# Reading a nanobody interface, change by change

A tryptophan on a β-strand is the landmark of this site on the NfeD-like C-terminal domain-containing protein from an unclassified Lactobacillus. The binder is a nanobody, numbered sequentially. Every structure here, like every gain, loss or tie, is computed rather than measured.

Target: MDYNFDDRLLWESVILDKENFHDDRLRLNGIYYRYESRMPLKLGDTVIITGTKGNILILEKKMVGDSDVTF

Starting binder: EVQLVESGGGLVQPGGSLRLSCAASGRTSSVFHAAWFRQAPGQEREFVAGILLELDRTLYADSVRGRFTNSRDNSKNTLYLQMNSLRAEDTAVYYCAALDILKNGNLRRAEEYDYWGQGTLVTVSS

Here is the predicted structure of the unmutated complex.
Amino acid sequence: MDYNFDDRLLWESVILDKENFHDDRLRLNGIYYRYESRMPLKLGDTVIITGTKGNILILEKKMVGDSDVTF
Amino acid sequence: EVQLVESGGGLVQPGGSLRLSCAASGRTSSVFHAAWFRQAPGQEREFVAGILLELDRTLYADSVRGRFTNSRDNSKNTLYLQMNSLRAEDTAVYYCAALDILKNGNLRRAEEYDYWGQGTLVTVSS
């Protein structure tokens, strides 16, 4: 088994909507995943998959708007 | 608009090192993601390394993990790619890319990026 198959979701960017975001699940490619996030999530948020723990996705919420961080 | 200029490419022996630079100008404060891609002749652009700027989080392709390191100098609006233990298979034109729009898609795919530099050639030859 190729270890990299689970890593195919790394750095996937997802805009949360009614079709993909249901309570404590995120639906991607027809599959429902549990997730962990350090920030509360709501419809309209954009999240990046930065890791996985088995079937649990590690999500980071992208902050909308300007950043003082330069390149 | 964001402008990107790569530099630092050159000819190096296997096992050697190079540091690439990507200097950014324009509206760089609006950029959310940046990445390095590379393209060998006859091949598609391949993801090398990326950075989620507000999280300071880096992701590396498996083929370069442990050999390449991203870094940046905020005072110069510059990203760096330190490439160590270079191999012939690393020969390619290396591109810096940036994205300032939130969207669906995988950020390891070249098609997701709107801003690109001209590229800098790295040749690893024995």

The binder's CDR3 loop runs along the target's W11–I15 strand, CDR2 meets target W11 and I48, and the framework surrounds target F71. Each trial alters the reference, the best design so far.

## Trial 1: H33S and I101E

Q: True or false: H33S with I101E is predicted to favor binding.

A: True, and both are kept. In CDR1, H33 rests against target I48 and K62, whereas the small serine only grazes target W11. Binder F32 now reaches target I48, perhaps using the freed space. Position 101 has no steady contact before or after.

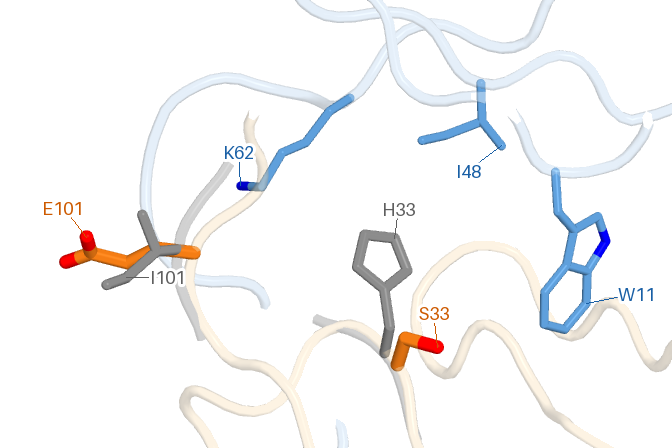
H33S and I101E near target W11, I48 and K62, with old side chains gray, new ones orange and target residues blue. The close-ups each come from a single predicted structure, whose polar contacts are dashed; the text goes by what most predictions agree on, which may be fewer bonds.

## Trial 2: T58I and L102P

Q: Is the binder predicted to bind better with T58I and L102P?

A: Yes, better, and both join the reference. CDR2 position 58 only skims target W11 either way. Proline keeps leucine's contacts with target T46 and K62 but gives up I48, which binder L52 now meets. Its ring may steady CDR3, though neither change is tested alone.

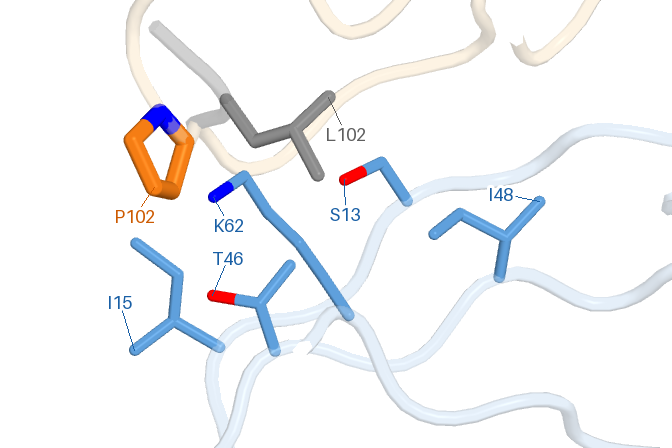
L102P with target S13, I15, T46, I48 and K62.

## Trial 3: R27K and N106F

Q: Where does the R27K, N106F variant stand in predicted binding?

A: Behind the reference. In CDR3, N106 hydrogen-bonds to target E12 and the backbone of target R8 and L10. Phenylalanine still touches E12 but cannot make those bonds, a likely cost. CDR1 position 27 loses a faint contact with target D66.

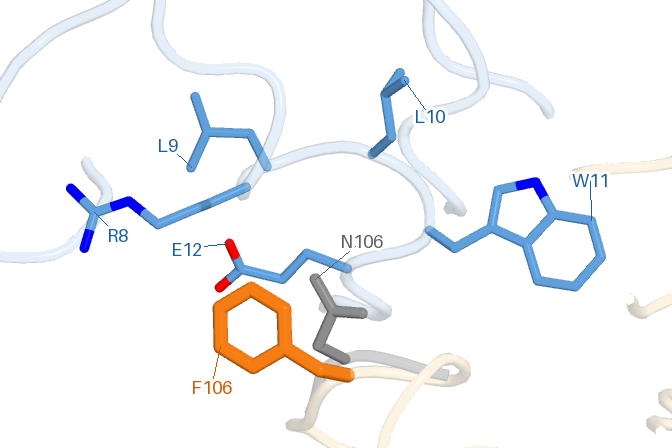
N106F beside target R8 through E12.

## Trial 4: E54K and K103W

Q: Say we introduce E54K and K103W. Predicted gain, loss or no real change?

A: A large loss. CDR2 position 54 leaves target M63 and V69 for S67, and tryptophan at CDR3 position 103 loses the backbone hydrogen bond to target S13. That lost bond may matter, as may placing a positive charge near target K62.

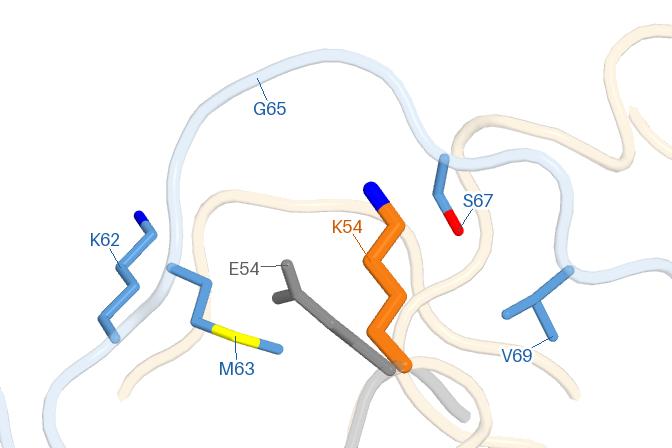
E54K among target K62, M63, G65, S67 and V69.

## Trial 5: D100S and K103E

Q: Do D100S and K103E push predicted affinity up or down?

A: Up, and both are carried forward. Glutamate preserves the backbone bond to target S13 and adds contact with target I15. Serine brushes target K62, where aspartate had no steady contact. Either CDR3 change could be responsible.

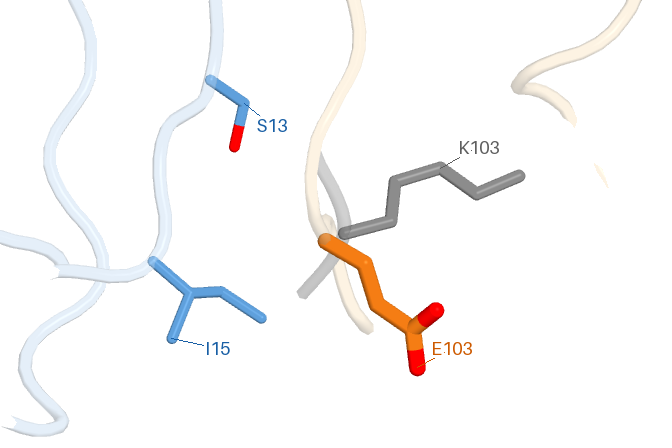
K103E beside target S13 and I15.

## Trial 6: I51W and E101Y

Q: How do I51W and E101Y affect predicted affinity?

A: Not discernibly, so the reference stays. Binder E101 by now forms a salt bridge with target K62, which tyrosine trades for a light touch on target D66. CDR2 position 51 remains marginal to target W11. The bridge may be dispensable, or offset by new contacts such as binder R108 against target W11.

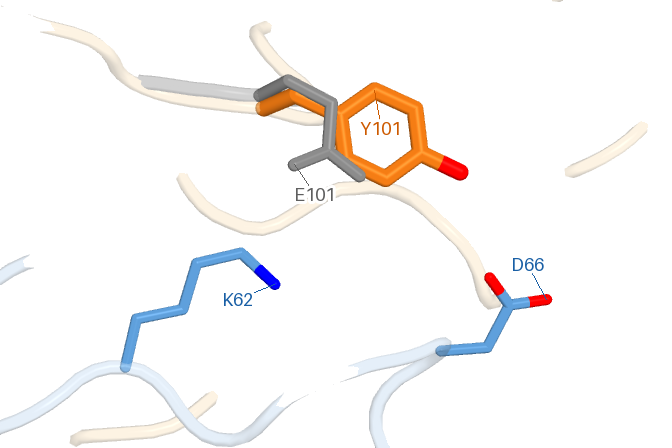
E101Y near target K62 and D66.

## Trial 7: F32I and I51L

Q: True or false: F32I with I51L should favor binding in the model.

A: False; the pair is predicted to weaken it. Binder F32 spans target I48 and K62, while the smaller isoleucine reaches only K62, suggesting that the ring fills useful space. Position 51 still only grazes target W11, but binder F47 loses its contact there.

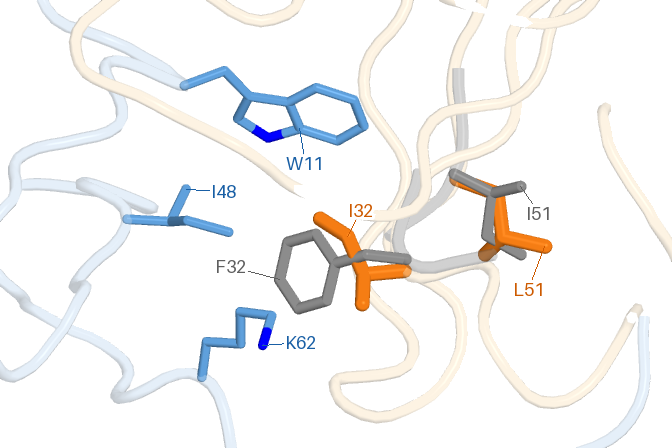
F32I and I51L with target W11, I48 and K62.

## Trial 8: L59V and N106R

Q: Is binding expected to improve with L59V and N106R?

A: No, it is predicted to be far worse, with no reliable placement of the binder. In the reference, CDR2's L59 lies against target L10 and W11, and binder N106 bonds to the neighboring backbone. Valine may be too short, or arginine too long for asparagine's niche.

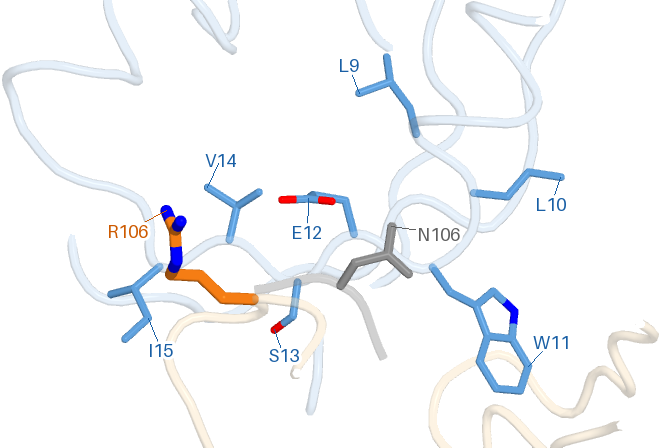
N106R, laid onto the reference pose, beside target L9 through I15.

## Trial 9: I51P and L107V

Q: Where do the predictions put the I51P, L107V variant?

A: Far behind the reference. The binder shifts, bringing position 51 against target K62. In CDR3, valine keeps leucine's backbone bond and contact with target W11 but swaps target S13 for I48. Binder L52 leaves W11 and binder F32 leaves I48. Proline may distort the strand leading into CDR2.

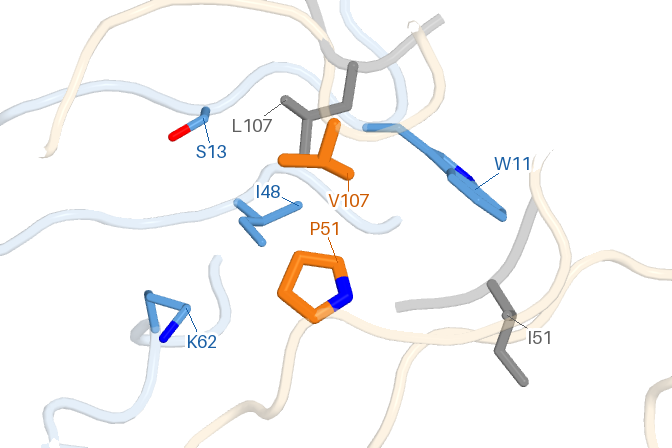
L107V and I51P with target W11, S13, I48 and K62.

## Trial 10: S29Y and R108Y

Q: Suppose we make S29Y and R108Y. Gain, loss or no real change in modelled binding?

A: A large loss, and no trustworthy complex emerges. CDR3's R108 normally donates hydrogen bonds to the backbone of target D7, R8 and L10, an arrangement tyrosine is unlikely to copy. Tyrosine at CDR1 position 29 might also crowd target D66, S67 and V69, which serine just skirts.

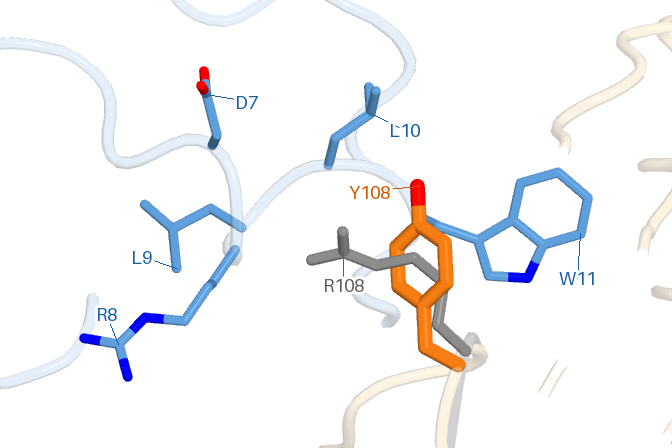
R108Y beside target D7 through W11.

## Trial 11: I51Y and P102Q

Q: Which way do I51Y and P102Q move computed affinity?

A: Down, sharply. Glutamine keeps proline's contact with target K62, touches target T46 and hydrogen-bonds to target S13, while position 51 stays peripheral. However, binder R27 loses a salt bridge with target D66, and binder E54 its bond to the backbone of target M63. Losing proline's rigidity may unsettle the wider fit.

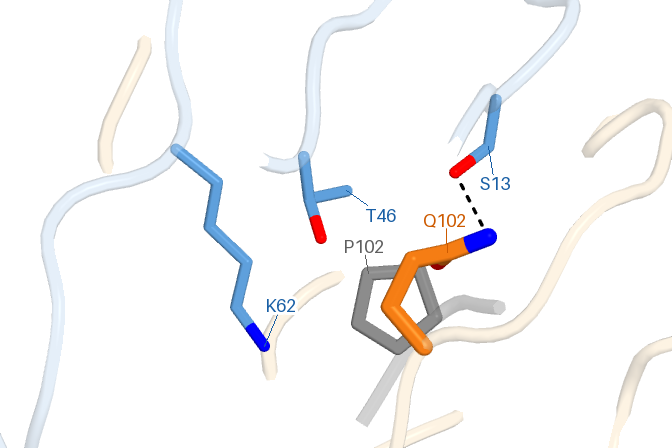
P102Q with target S13, T46 and K62.

## Trial 12: I58M and P102T

Q: What is the predicted effect of I58M and P102T on affinity?

A: Affinity decreases. Methionine, like isoleucine, hardly meets target W11. Threonine retains target K62 and adds a hydrogen bond to target S13, yet binder E54 again loses its bond to target M63. As with glutamine, loop shape may count for more than an added bond.

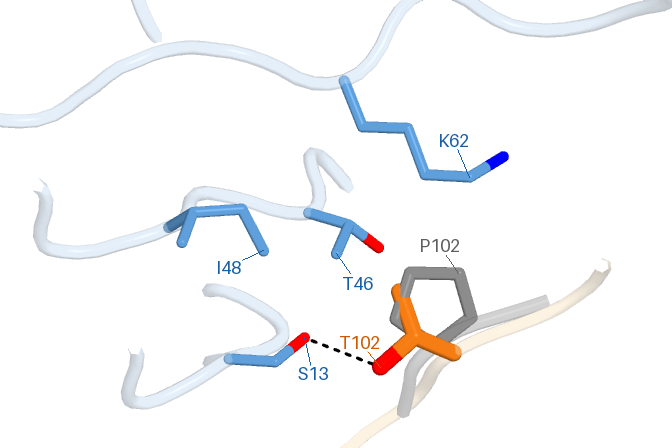
P102T with target S13, T46, I48 and K62.

## Trial 13: T28H and L52S

Q: True or false: the model favors binding with T28H and L52S.

A: False; it strongly disfavors it. Binder L52 covers target W11 and I48. Serine keeps W11 and hydrogen-bonds to target K62 but abandons I48, as does binder F32, probably leaving this hydrophobic patch underfilled. CDR1 position 28 merely moves its faint contact from target F71 to S67.

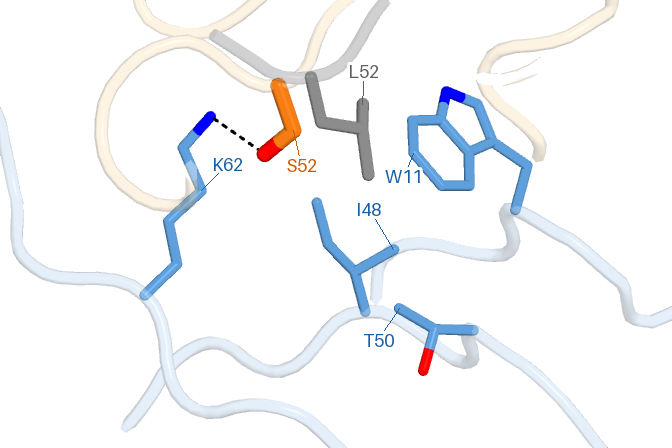
L52S with target W11, I48, T50 and K62.

## Trial 14: E103G and G105L

Q: Do E103G and G105L make for better predicted binding?

A: No, worse. Both CDR3 positions keep their backbone bonds to target S13, and leucine adds contact there. But position 103 loses target I15, and binder N106 loses its bonds to the backbone of target R8 and L10. A side chain at 105 may displace its neighbor.

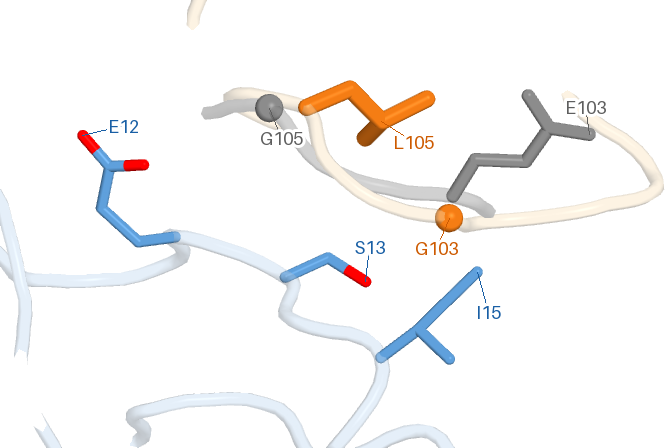
E103G and G105L beside target E12, S13 and I15.

## Trial 15: E103Y and G105W

Q: Where does the E103Y, G105W variant fall in predicted binding?

A: Far behind the reference, without a dependable binding position. Both original residues hold target S13 through their backbones, and two aromatic rings plausibly obstruct that close approach.

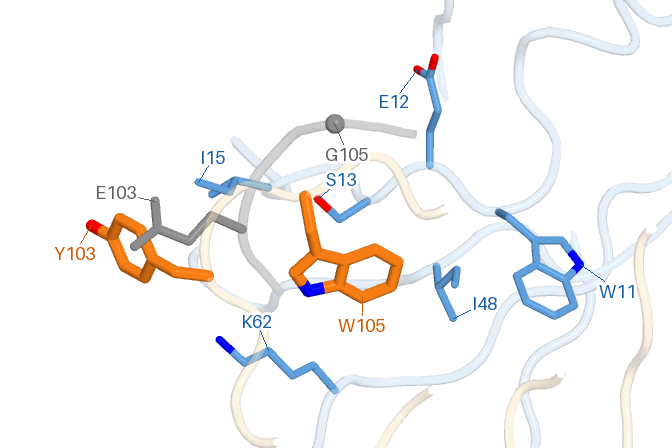
G105W and E103Y with target W11, E12, S13, I15, I48 and K62.

## Trial 16: F32N and L53E

Q: Say we build in F32N and L53E. Is a gain, a loss or no real change expected?

A: A large loss. Asparagine hydrogen-bonds to target K62 but, like isoleucine earlier, gives up target I48. CDR2's L53 nestles against target F71, which glutamate scarcely reaches. Both changes put polar groups where hydrophobic ones seem better suited.

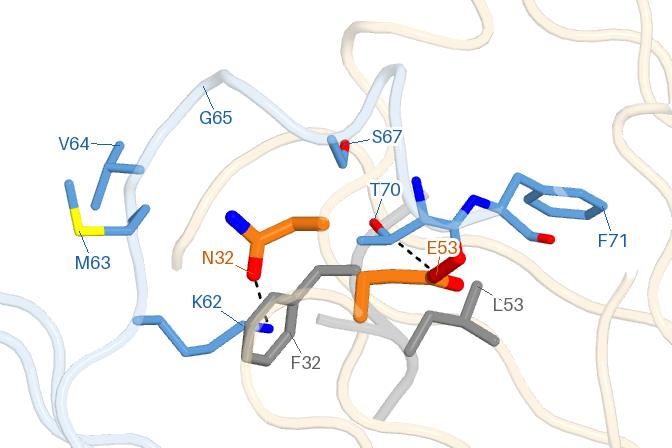
F32N and L53E near target K62, M63, T70 and F71.

## Trial 17: L52F and Y113L

Q: Do L52F and Y113L send predicted affinity up or down?

A: Far down, and the model cannot place the binder with confidence. Phenylalanine may overfill leucine's space against target W11 and I48, just as serine may underfill it. Binder Y113 only brushes target W11 but could support CDR3, so the cause is uncertain.

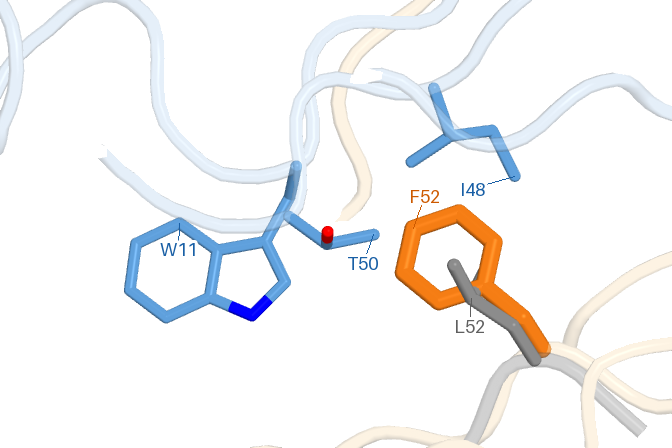
L52F with target W11, I48 and T50.

## Trial 18: S29L and G105R

Q: How does computed affinity respond to S29L and G105R?

A: It falls steeply, and no convincing complex forms. Arginine replaces the glycine bonded to target S13, fitting the idea that this position has little room. Leucine could also crowd the target's D66–V69 stretch.

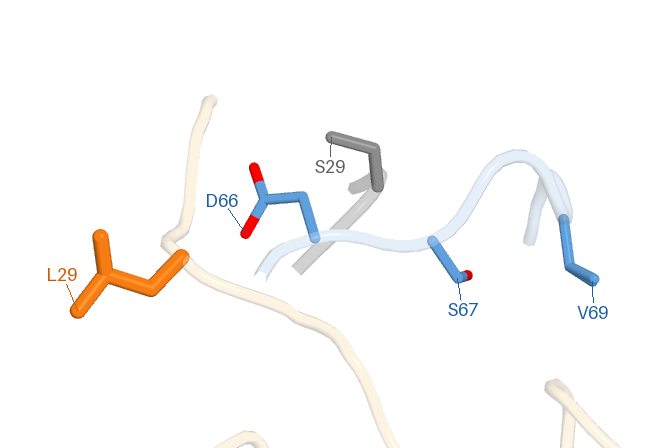
S29L, laid onto the reference pose, near target D66, S67 and V69.

## The resulting design

The best design comes from trial 5 and carries H33S, T58I, D100S, I101E, L102P and K103E. It is predicted to bind far better than the start, with a confidently modelled interface.

Final binder: EVQLVESGGGLVQPGGSLRLSCAASGRTSSVFSAAWFRQAPGQEREFVAGILLELDRILYADSVRGRFTNSRDNSKNTLYLQMNSLRAEDTAVYYCAALSEPENGNLRRAEEYDYWGQGTLVTVSS

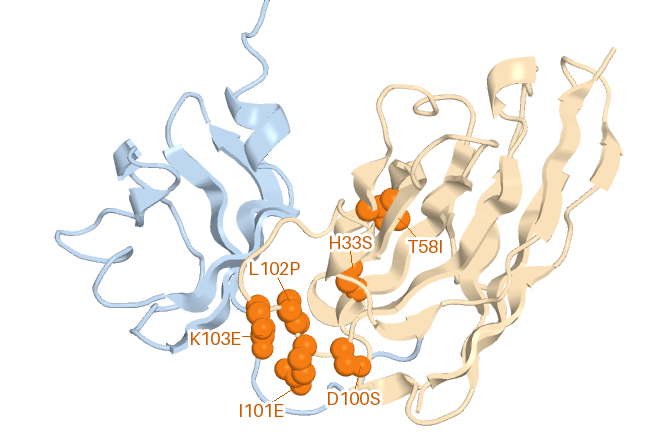
The final complex, target pale blue and binder pale orange, with side chains that differ from the start as orange spheres.

## What this target wants

Because changes come in pairs, each preference is an inference. The predictions favor a CDR3 that follows the target's strand closely: proline at 102, glutamate at 103 against target I15, glycine at 105 by target S13, and leucine at 107 on target W11. Binder N106 and R108 supply hydrogen-bond donors for the target backbone around R8 and L10.

They also favor well-fitted hydrophobic side chains, with binder F32 and L52 over target I48, binder L52 and L59 on target W11, and binder L53 joining the framework around target F71. A small serine at 33 and glutamate at 54 accompany this fit, while the salt bridge from binder E101 appears less essential.

The predictions argue against aromatic rings at 103, bulk at 105 and possibly 29, resizing 52, replacing 106 or 108, and trading hydrophobic contact or loop shape for an extra hydrogen bond.